An aspartate, set in a helix right beside a phenylalanine, marked the site that an antibody Fv was modelled against on an HTH arsR-type domain-containing protein. None of the antibodies here was made or assayed, so every structure and binding effect is a prediction.

Target sequence: MKENLELLKAMADETRFTILDFLLDGEKCVCEIFPYVKRTQSTVSIHLGNLEDAGVLESRRDGKKIFYRIKDKRVFDVFKALGFSKGKILKQSCCCEK

Starting Fv: VH: QVQLQQSGAEVKKPGESLKISCKGSGYDFSISIIGWVRQMPGKGLEWMGIILTFTSNTRYSPSFQGQVTISADKSISTAYMQWSSLKASDTAMYYCARHGTNIYDSSTKKTSYTGIIWGQGTMVTVSS VL: DIQMTQSPSTLSASVGDRVTITCRASQSVSSLLAWYQQKPGKAPKLLIYQASKLQSGVPSRFSGSESGTEFTLTISSLQPDDFATYYCQQRGGLPFTFGQGTKLEIK

Modelled complex:
Amino acid sequence: MKENLELLKAMADETRFTILDFLLDGEKCVCEIFPYVKRTQSTVSIHLGNLEDAGVLESRRDGKKIFYRIKDKRVFDVFKALGFSKGKILKQSCCCEK
Amino acid sequence: QVQLQQSGAEVKKPGESLKISCKGSGYDFSISIIGWVRQMPGKGLEWMGIILTFTSNTRYSPSFQGQVTISADKSISTAYMQWSSLKASDTAMYYCARHGTNIYDSSTKKTSYTGIIWGQGTMVTVSS
Amino acid sequence: DIQMTQSPSTLSASVGDRVTITCRASQSVSSLLAWYQQKPGKAPKLLIYQASKLQSGVPSRFSGSESGTEFTLTISSLQPDDFATYYCQQRGGLPFTFGQGTKLEIK
Repeated sequence: MKENLELLKAMADETRFTILDFLLDGEKCVCEIFPYVKRTQSTVSIHLGNLEDAGVLESRRDGKKIFYRIKDKRVFDVFKALGFSKGKILKQSCCCEK
Repeated sequence: QVQLQQSGAEVKKPGESLKISCKGSGYDFSISIIGWVRQMPGKGLEWMGIILTFTSNTRYSPSFQGQVTISADKSISTAYMQWSSLKASDTAMYYCARHGTNIYDSSTKKTSYTGIIWGQGTMVTVSS
Repeated sequence: DIQMTQSPSTLSASVGDRVTITCRASQSVSSLLAWYQQKPGKAPKLLIYQASKLQSGVPSRFSGSESGTEFTLTISSLQPDDFATYYCQQRGGLPFTFGQGTKLEIK
């Protein structure tokens, strides 16, 4: 329960959720993340640090660039659970086939 | 084989609506970043926007914000571009493209780049 | 918006020539620059990503370089297949703007 709650708390922020969404297809350098997220660079860096400290992201350095990627694979499961739309769920709910 | 297959050419009148499609295959479309590019006849490439297919979060070029709607249905691996009311100035080739991304393998400590995959384009002609 | 100024607009050259095409960004793009080749009626094809990295399957006669906000695509020895239009695109800031293009024509 503690580790699961820590994951949910780490994801429960608009900025951190946006960062995680952007990282679903693979790692990004910080230089790619900043333009996508509508916050200051210092704010984004704090959020990236918080996600790394929570074990949700991990980083690597390559020259002067820092890259982040999703470490906790349960992030994909949470996004999958949240990604089903009401309309899509309603289409499937009567038969439970899809 | 990774592909993006776009819907066929369209001939429309001003004021009509249109929705064109971009279907991905050969990879996991549901966690993709799909961009859209316009090319007016005889002109250069213009970036229109992107969609993150998992959440349907979008970012638009200011030039196209409010002019088009980008959407996706990951259950059928398809992204869309939609106009509510076409103008003659919308006559162009429209491309979709999957963004390239770095894939890091922590066991080998190696990075590979997925490349950029382009659709074949959809020609849209709007004439009175 | 980051402006990409691409030059020249048209370039005439012969098979075997060395050619260069330049893009200048109005501000830093953190080396996030791509070069594309486009032939008439076809989708663009990625040649170079991250300013200087050659895409898999692209001939080694293509190369990219960066100096500050200036980016150069070089073709060391033109082949008949290389006559096309070339575009740069910056990906360092939204919107991800393209250069105006360079049409490379056979002399």

Residues are numbered sequentially along each chain. At the start, heavy-chain Thr55 and Asn57 hydrogen-bonded to that aspartate, target Asp21, while heavy-chain Leu52 and Phe54 covered the hydrophobic surface nearby. CDR-H3 ran past target Asp25, Glu27 and Arg60, and the light chain met target Cys31, Glu32 and Tyr36. Each mutant was compared with the parent sequence, the best design up to that point, and its changes were kept only if it did better.

Changing heavy-chain Thr111 to Ser left predicted affinity about level. The serine kept the CDR-H3 hydrogen bond to target Arg60 and added one to Glu27, while heavy-chain Thr101 bonded to target Lys28. These extra polar contacts brought no clear benefit.

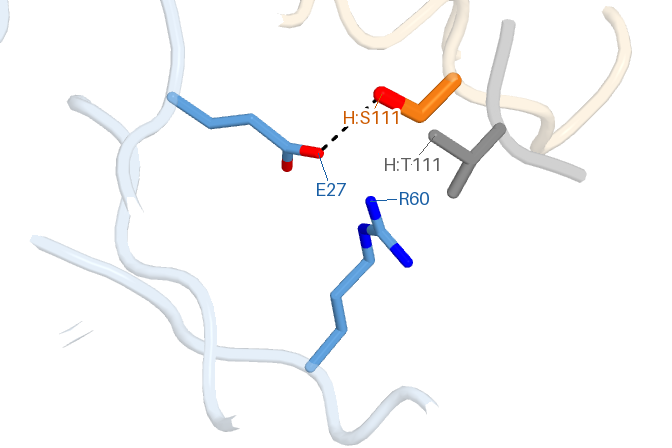
Heavy-chain Thr111 to Ser beside target Glu27 and Arg60, with the old side chain in gray, the new one in orange and target residues in blue. Throughout, dashed lines are the polar contacts of just the one model drawn; a bond that most other predictions lack is treated as absent in the text.

A mutant combining heavy-chain Thr101 to Gly, Ile103 to Val and Tyr104 to Arg with light-chain Leu32 to Met scored below the parent sequence. Glycine only grazed target Asp25, where threonine had rested, and the arginine lay against target Arg69 rather than Arg60. Methionine reached target Phe67, but heavy-chain Asn57 lost its bond to Asp21. No single change could be blamed.

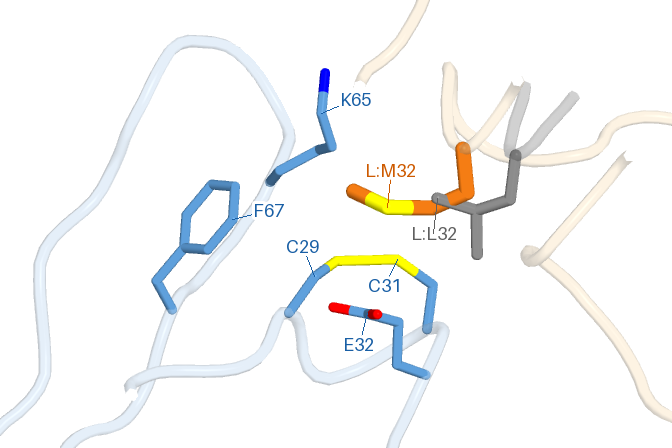
Light-chain Leu32 to Met with target Cys31, Glu32 and Phe67.

Heavy-chain Leu52 to Trp, paired with light-chain Ser30 to Glu, was predicted to weaken binding sharply. No reliable complex emerged. The CDR-H2 leucine had fitted against target Asp21 and Phe22, where an indole may be too bulky, though the glutamate might also have been repelled by target Glu32.

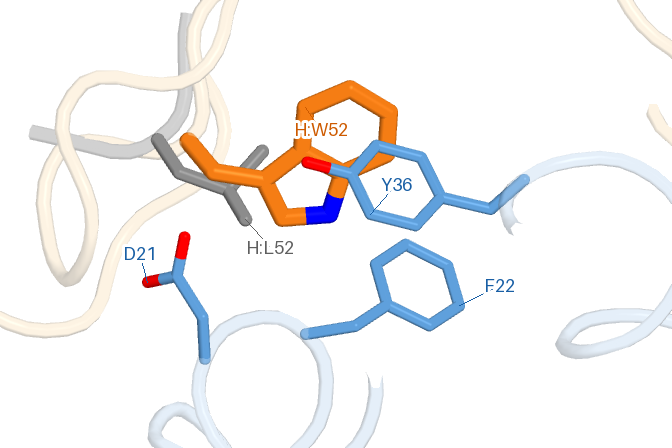
Heavy-chain Leu52 to Trp, overlaid on the parent's pose, with target Asp21, Phe22 and Tyr36.

Heavy-chain Ile33 to His, Thr101 to Lys and Tyr104 to His, together with light-chain Gly93 to Ile, underperformed badly in silico. The binding mode became uncertain. Both Ile33 and Thr101 had leaned on target Asp25, so replacing them together may have disturbed that fit.

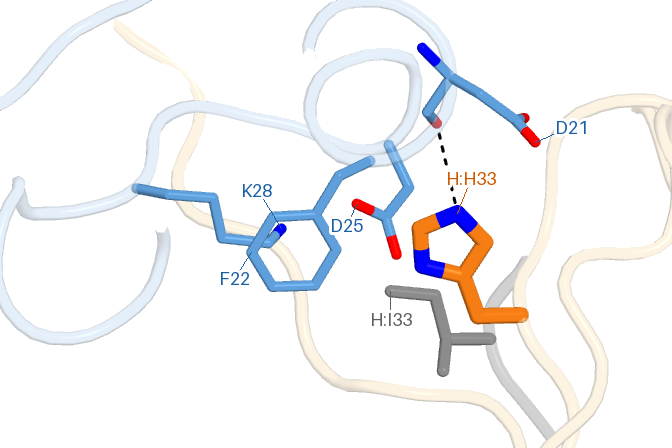
Heavy-chain Ile33 to His near target Asp21, Phe22, Asp25 and Lys28.

With heavy-chain Thr55 to Ile and Asn102 to Tyr, plus light-chain Ser31 to Asn and Gly92 to Asn, predicted affinity decreased steeply. The Fv could not be placed with confidence. Isoleucine lacks the hydroxyl through which Thr55 had bonded to target Asp21, one plausible cause among several.

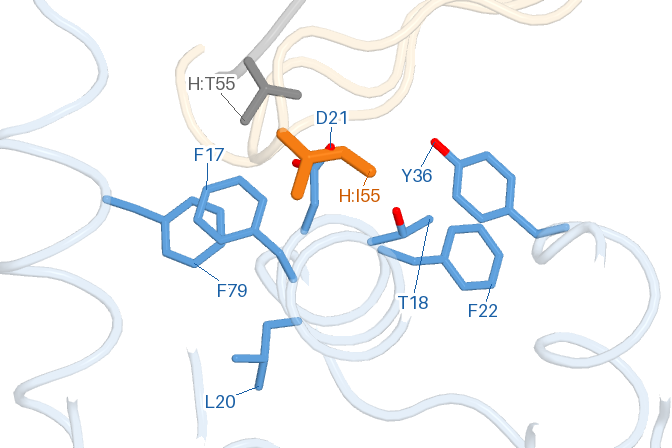
Heavy-chain Thr55 to Ile, superimposed on the parent's pose, near target Asp21, Phe22 and Phe79.

The pairing of heavy-chain Leu52 to Lys with light-chain Leu94 to Val scored far below the parent sequence. Its docking was unresolved. Lysine could in principle pair with target Asp21, but it would also bring a charge against Phe22, while the shorter valine might have lost touch with target Tyr36.

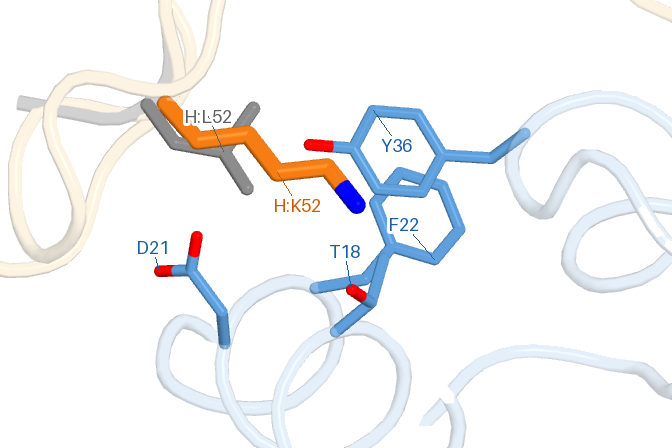
Heavy-chain Leu52 to Lys, placed on the parent's pose, with target Asp21, Phe22 and Tyr36.

Heavy-chain Ile103 to Phe and Ser106 to Ala, made alongside light-chain Ser30 to Thr and Leu32 to Ile, underperformed in silico. Neither heavy-chain position touched the target steadily, before or after. The threonine sat more closely against target Cys31, and the isoleucine preserved contact with Cys31 and Glu32, so the contacts did not explain the decline.

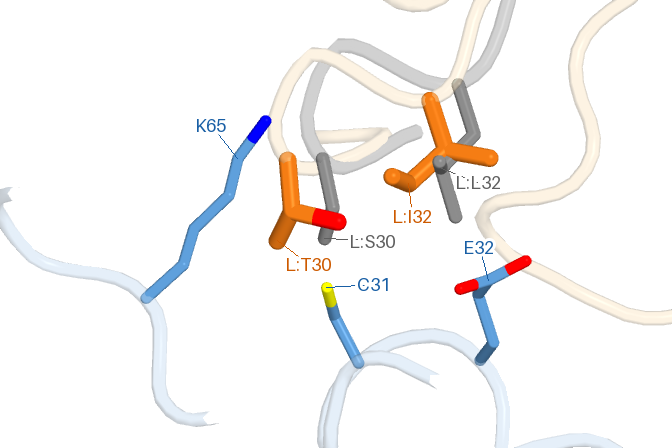
Light-chain Leu32 to Ile and Ser30 to Thr beside target Cys31, Glu32 and Lys65.

Light-chain Gly93 to Ser scored on a par with the parent sequence. Either residue merely brushed target Pro35, suggesting that this spot in CDR-L3 could hold a small side chain without profiting from it.

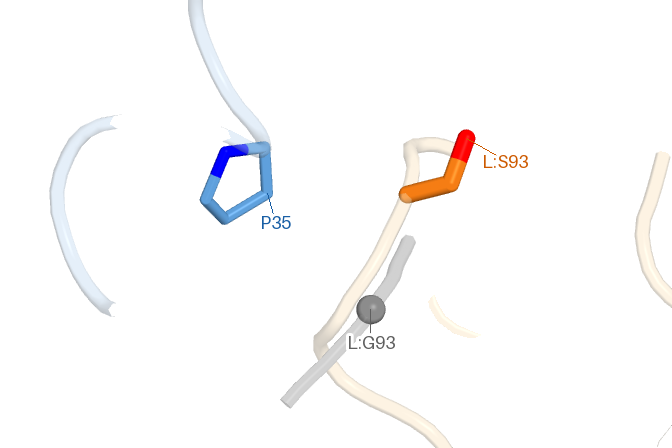
Light-chain Gly93 to Ser next to target Pro35.

Combining heavy-chain Arg59 to Val, Thr101 to Arg and Asn102 to Tyr with light-chain Leu32 to Arg was predicted to weaken binding greatly. No dependable structure resulted. Arginines might seem to suit target Asp25 and Glu32, but they replaced compact residues in close contact, and their length may have been hard to accommodate.

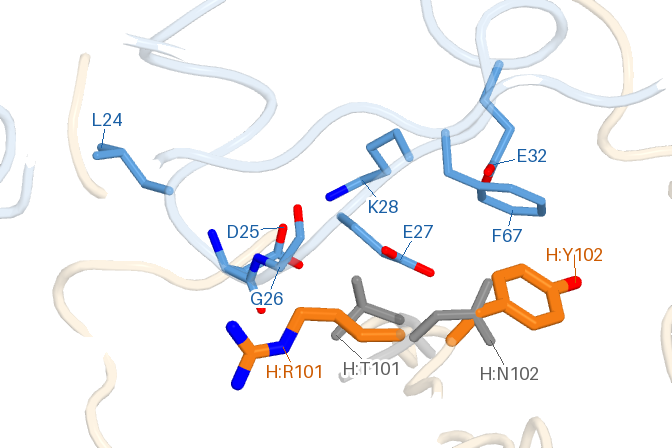
Heavy-chain Asn102 to Tyr and Thr101 to Arg, laid over the parent's pose, near target Asp25, Glu27 and Lys28.

For heavy-chain Asn57 to Val with Thr101 to His, predicted affinity fell a long way. The orientation of the Fv was left in doubt. Valine could not reproduce the asparagine's hydrogen bond to target Asp21, and histidine may have crowded the loop at Asp25.

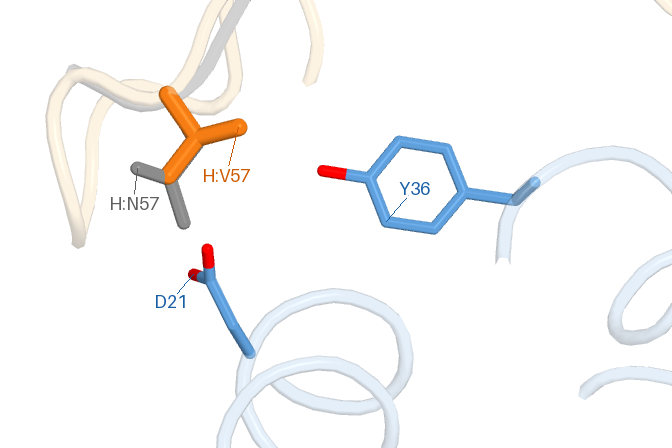
Heavy-chain Asn57 to Val, set into the parent's pose, with target Asp21 and Tyr36.

On its own, heavy-chain Ile33 to Thr scored below the parent sequence. This CDR-H1 position traded nonpolar contact with target Asp25 for a hydrogen bond to it. The isoleucine's hydrophobic bulk, close to target Phe22, was apparently worth more than the new bond.

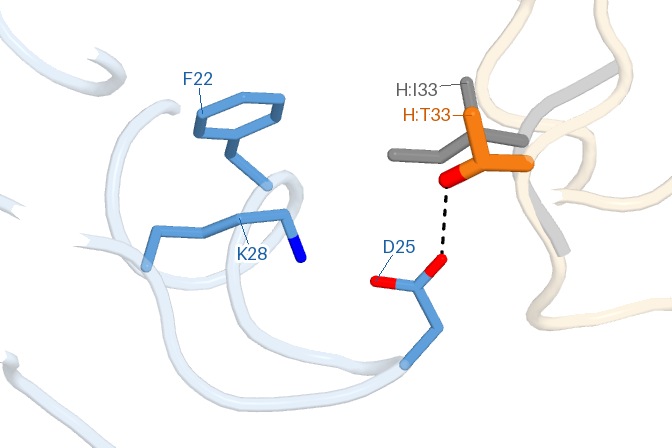
Heavy-chain Ile33 to Thr among target Phe22, Asp25 and Lys28.

Heavy-chain Ile31 to Tyr outperformed the parent sequence in silico and was carried forward. The isoleucine had only skimmed target Leu24 and Asp25, whereas the longer aromatic side chain settled against Leu24 and Phe76. Heavy-chain Phe54 also gained contact with target Phe84. Fuller burial of this hydrophobic patch probably explained the gain.

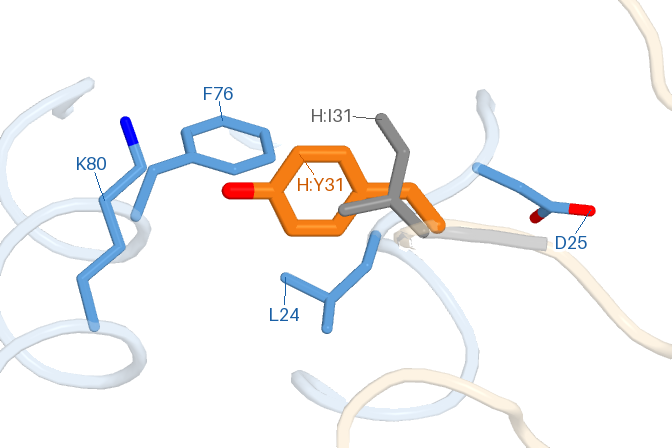
Heavy-chain Ile31 to Tyr with target Leu24, Asp25, Phe76 and Lys80.

When light-chain Leu94 was changed to Trp, predicted affinity decreased severely. The leucine had rested against target Tyr36, but the tryptophan only grazed Pro35. New hydrogen bonds formed elsewhere, yet heavy-chain Phe54 and Lys74 both let go of target Phe84, suggesting that the large ring had shifted the whole Fv.

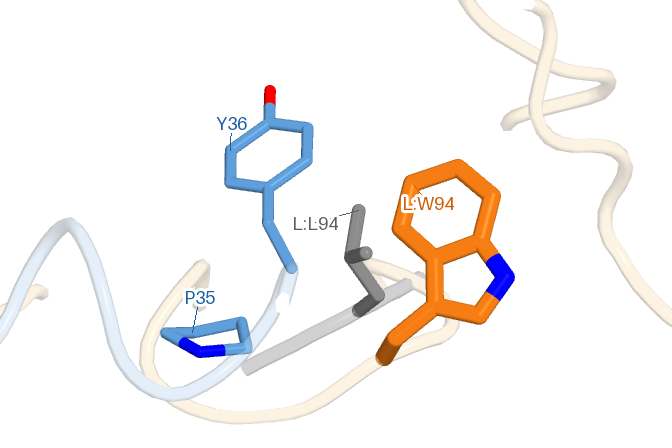
Light-chain Leu94 to Trp beside target Pro35 and Tyr36.

Heavy-chain Thr101 to Val underperformed by a wide margin in silico. Valine, similar in shape but lacking the hydroxyl, still touched target Asp25. However, heavy-chain Asn102 lost its backbone pairing with target Glu27 and Ile33 left target Phe22, losses that new contacts elsewhere did not offset. The hydroxyl may have helped seat CDR-H3 along the target's strand.

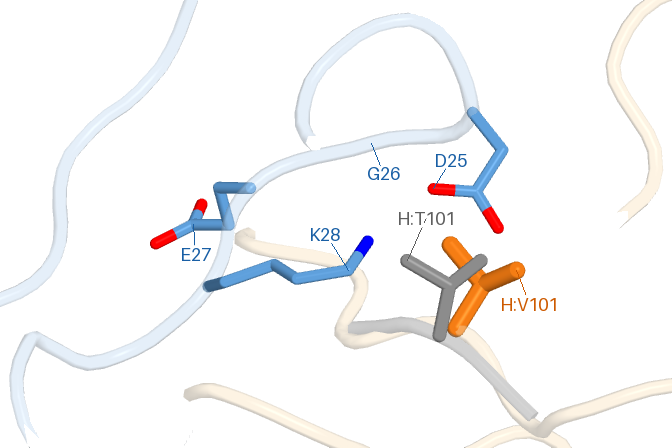
Heavy-chain Thr101 to Val alongside target Asp25, Gly26, Glu27 and Lys28.

The mutant with heavy-chain Leu52 to Lys and Phe54 to Tyr scored well below the parent sequence, a large drop. It yielded no trustworthy model. Leu52 had touched target Asp21, Phe22 and Tyr36, and Phe54 had nestled among Leu24, Phe79, Lys80 and Phe84. Both changes added polarity to largely nonpolar surroundings, though neither was tried alone.

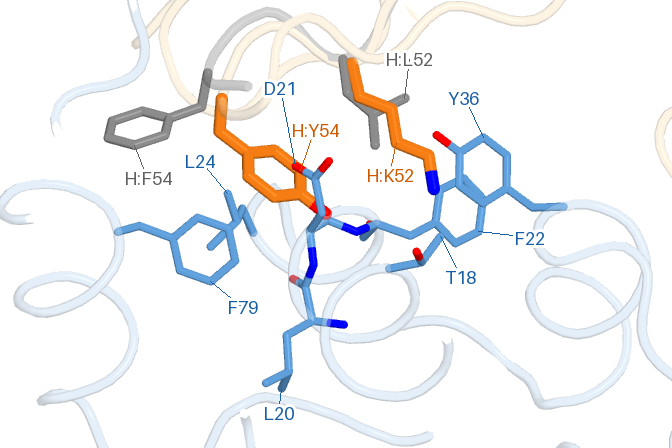
Heavy-chain Phe54 to Tyr and Leu52 to Lys, overlaid on the parent's pose, near target Asp21, Phe22, Leu24 and Phe79.

Heavy-chain Thr111 to Ser together with Ser112 to Thr was predicted to strengthen binding, and both changes were kept. Ser111 again bonded to target Glu27 as well as Arg60, while position 112 stayed clear of the target. Because Ser111 alone had been neutral in an earlier parent, the gain may have depended on the combination, perhaps through loop shape.

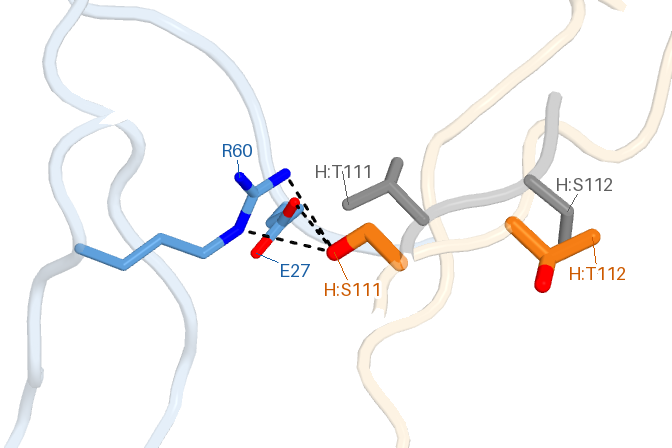
Heavy-chain Thr111 to Ser and Ser112 to Thr with target Glu27 and Arg60.

With heavy-chain Thr53 to Val, Asn102 to His and Thr114 to Ser, plus light-chain Val29 to Ile, predicted affinity increased, and all were retained. Histidine kept the backbone bond to target Glu27 and extended its ring to Phe67, while heavy-chain Thr101 gained a bond to the Glu27 backbone. The other changed residues made no lasting target contact, but could have contributed indirectly.

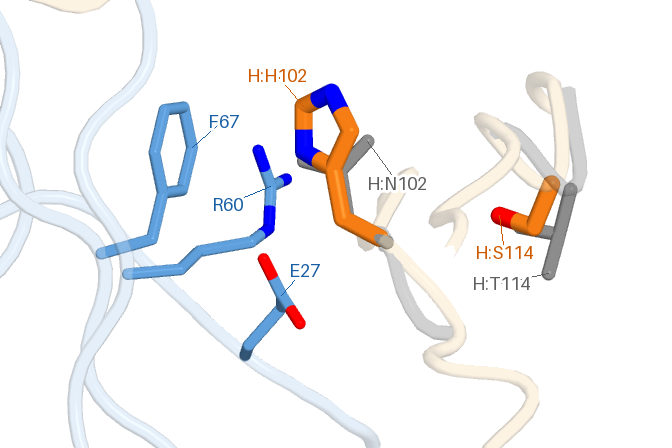
Heavy-chain Asn102 to His and Thr114 to Ser near target Glu27, Arg60 and Phe67.

That mutant was the best overall, scoring far above the starting Fv with a confidently modelled interface. It carried heavy-chain Tyr31, Val53, His102, Ser111, Thr112 and Ser114, and light-chain Ile29.

Final Fv: VH: QVQLQQSGAEVKKPGESLKISCKGSGYDFSYSIIGWVRQMPGKGLEWMGIILVFTSNTRYSPSFQGQVTISADKSISTAYMQWSSLKASDTAMYYCARHGTHIYDSSTKKSTYSGIIWGQGTMVTVSS VL: DIQMTQSPSTLSASVGDRVTITCRASQSISSLLAWYQQKPGKAPKLLIYQASKLQSGVPSRFSGSESGTEFTLTISSLQPDDFATYYCQQRGGLPFTFGQGTKLEIK

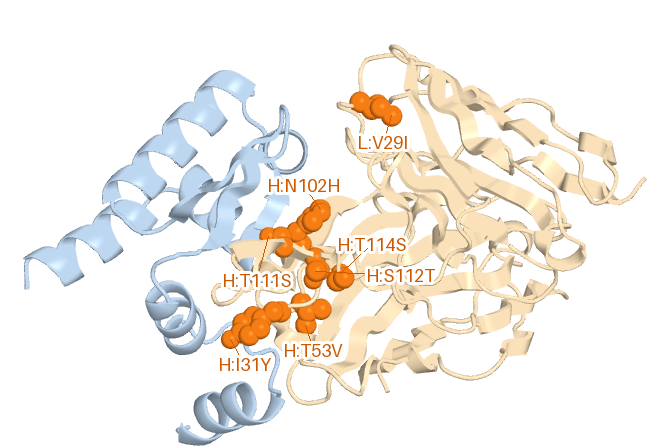
The whole final complex, with the target in pale blue, the Fv in pale orange and side chains that differ from the start as orange spheres.

Taken together, the predictions favored hydrophobic cover for the target's helices: heavy-chain Tyr31 and Phe54 over target Leu24, Phe76, Phe79 and Phe84, heavy-chain Ile33 and Leu52 against target Phe22, and light-chain Leu94 against target Tyr36. Target Asp21 was met by small neutral hydrogen-bond donors, heavy-chain Thr55 and Asn57. Along the target's strands, the favored arrangement had heavy-chain Thr101 bonding to Glu27 and Lys28, His102 pairing with the Glu27 backbone beside Phe67, and Ser111 reaching Glu27 and Arg60.

The clearest things to avoid were threonine at heavy-chain 33, valine at heavy-chain 101 and tryptophan at light-chain 94, each predicted to weaken binding on its own. Bulk or charge at heavy-chain 52 and 101, and loss of the donors to target Asp21, also looked unfavorable, though only in combined mutants.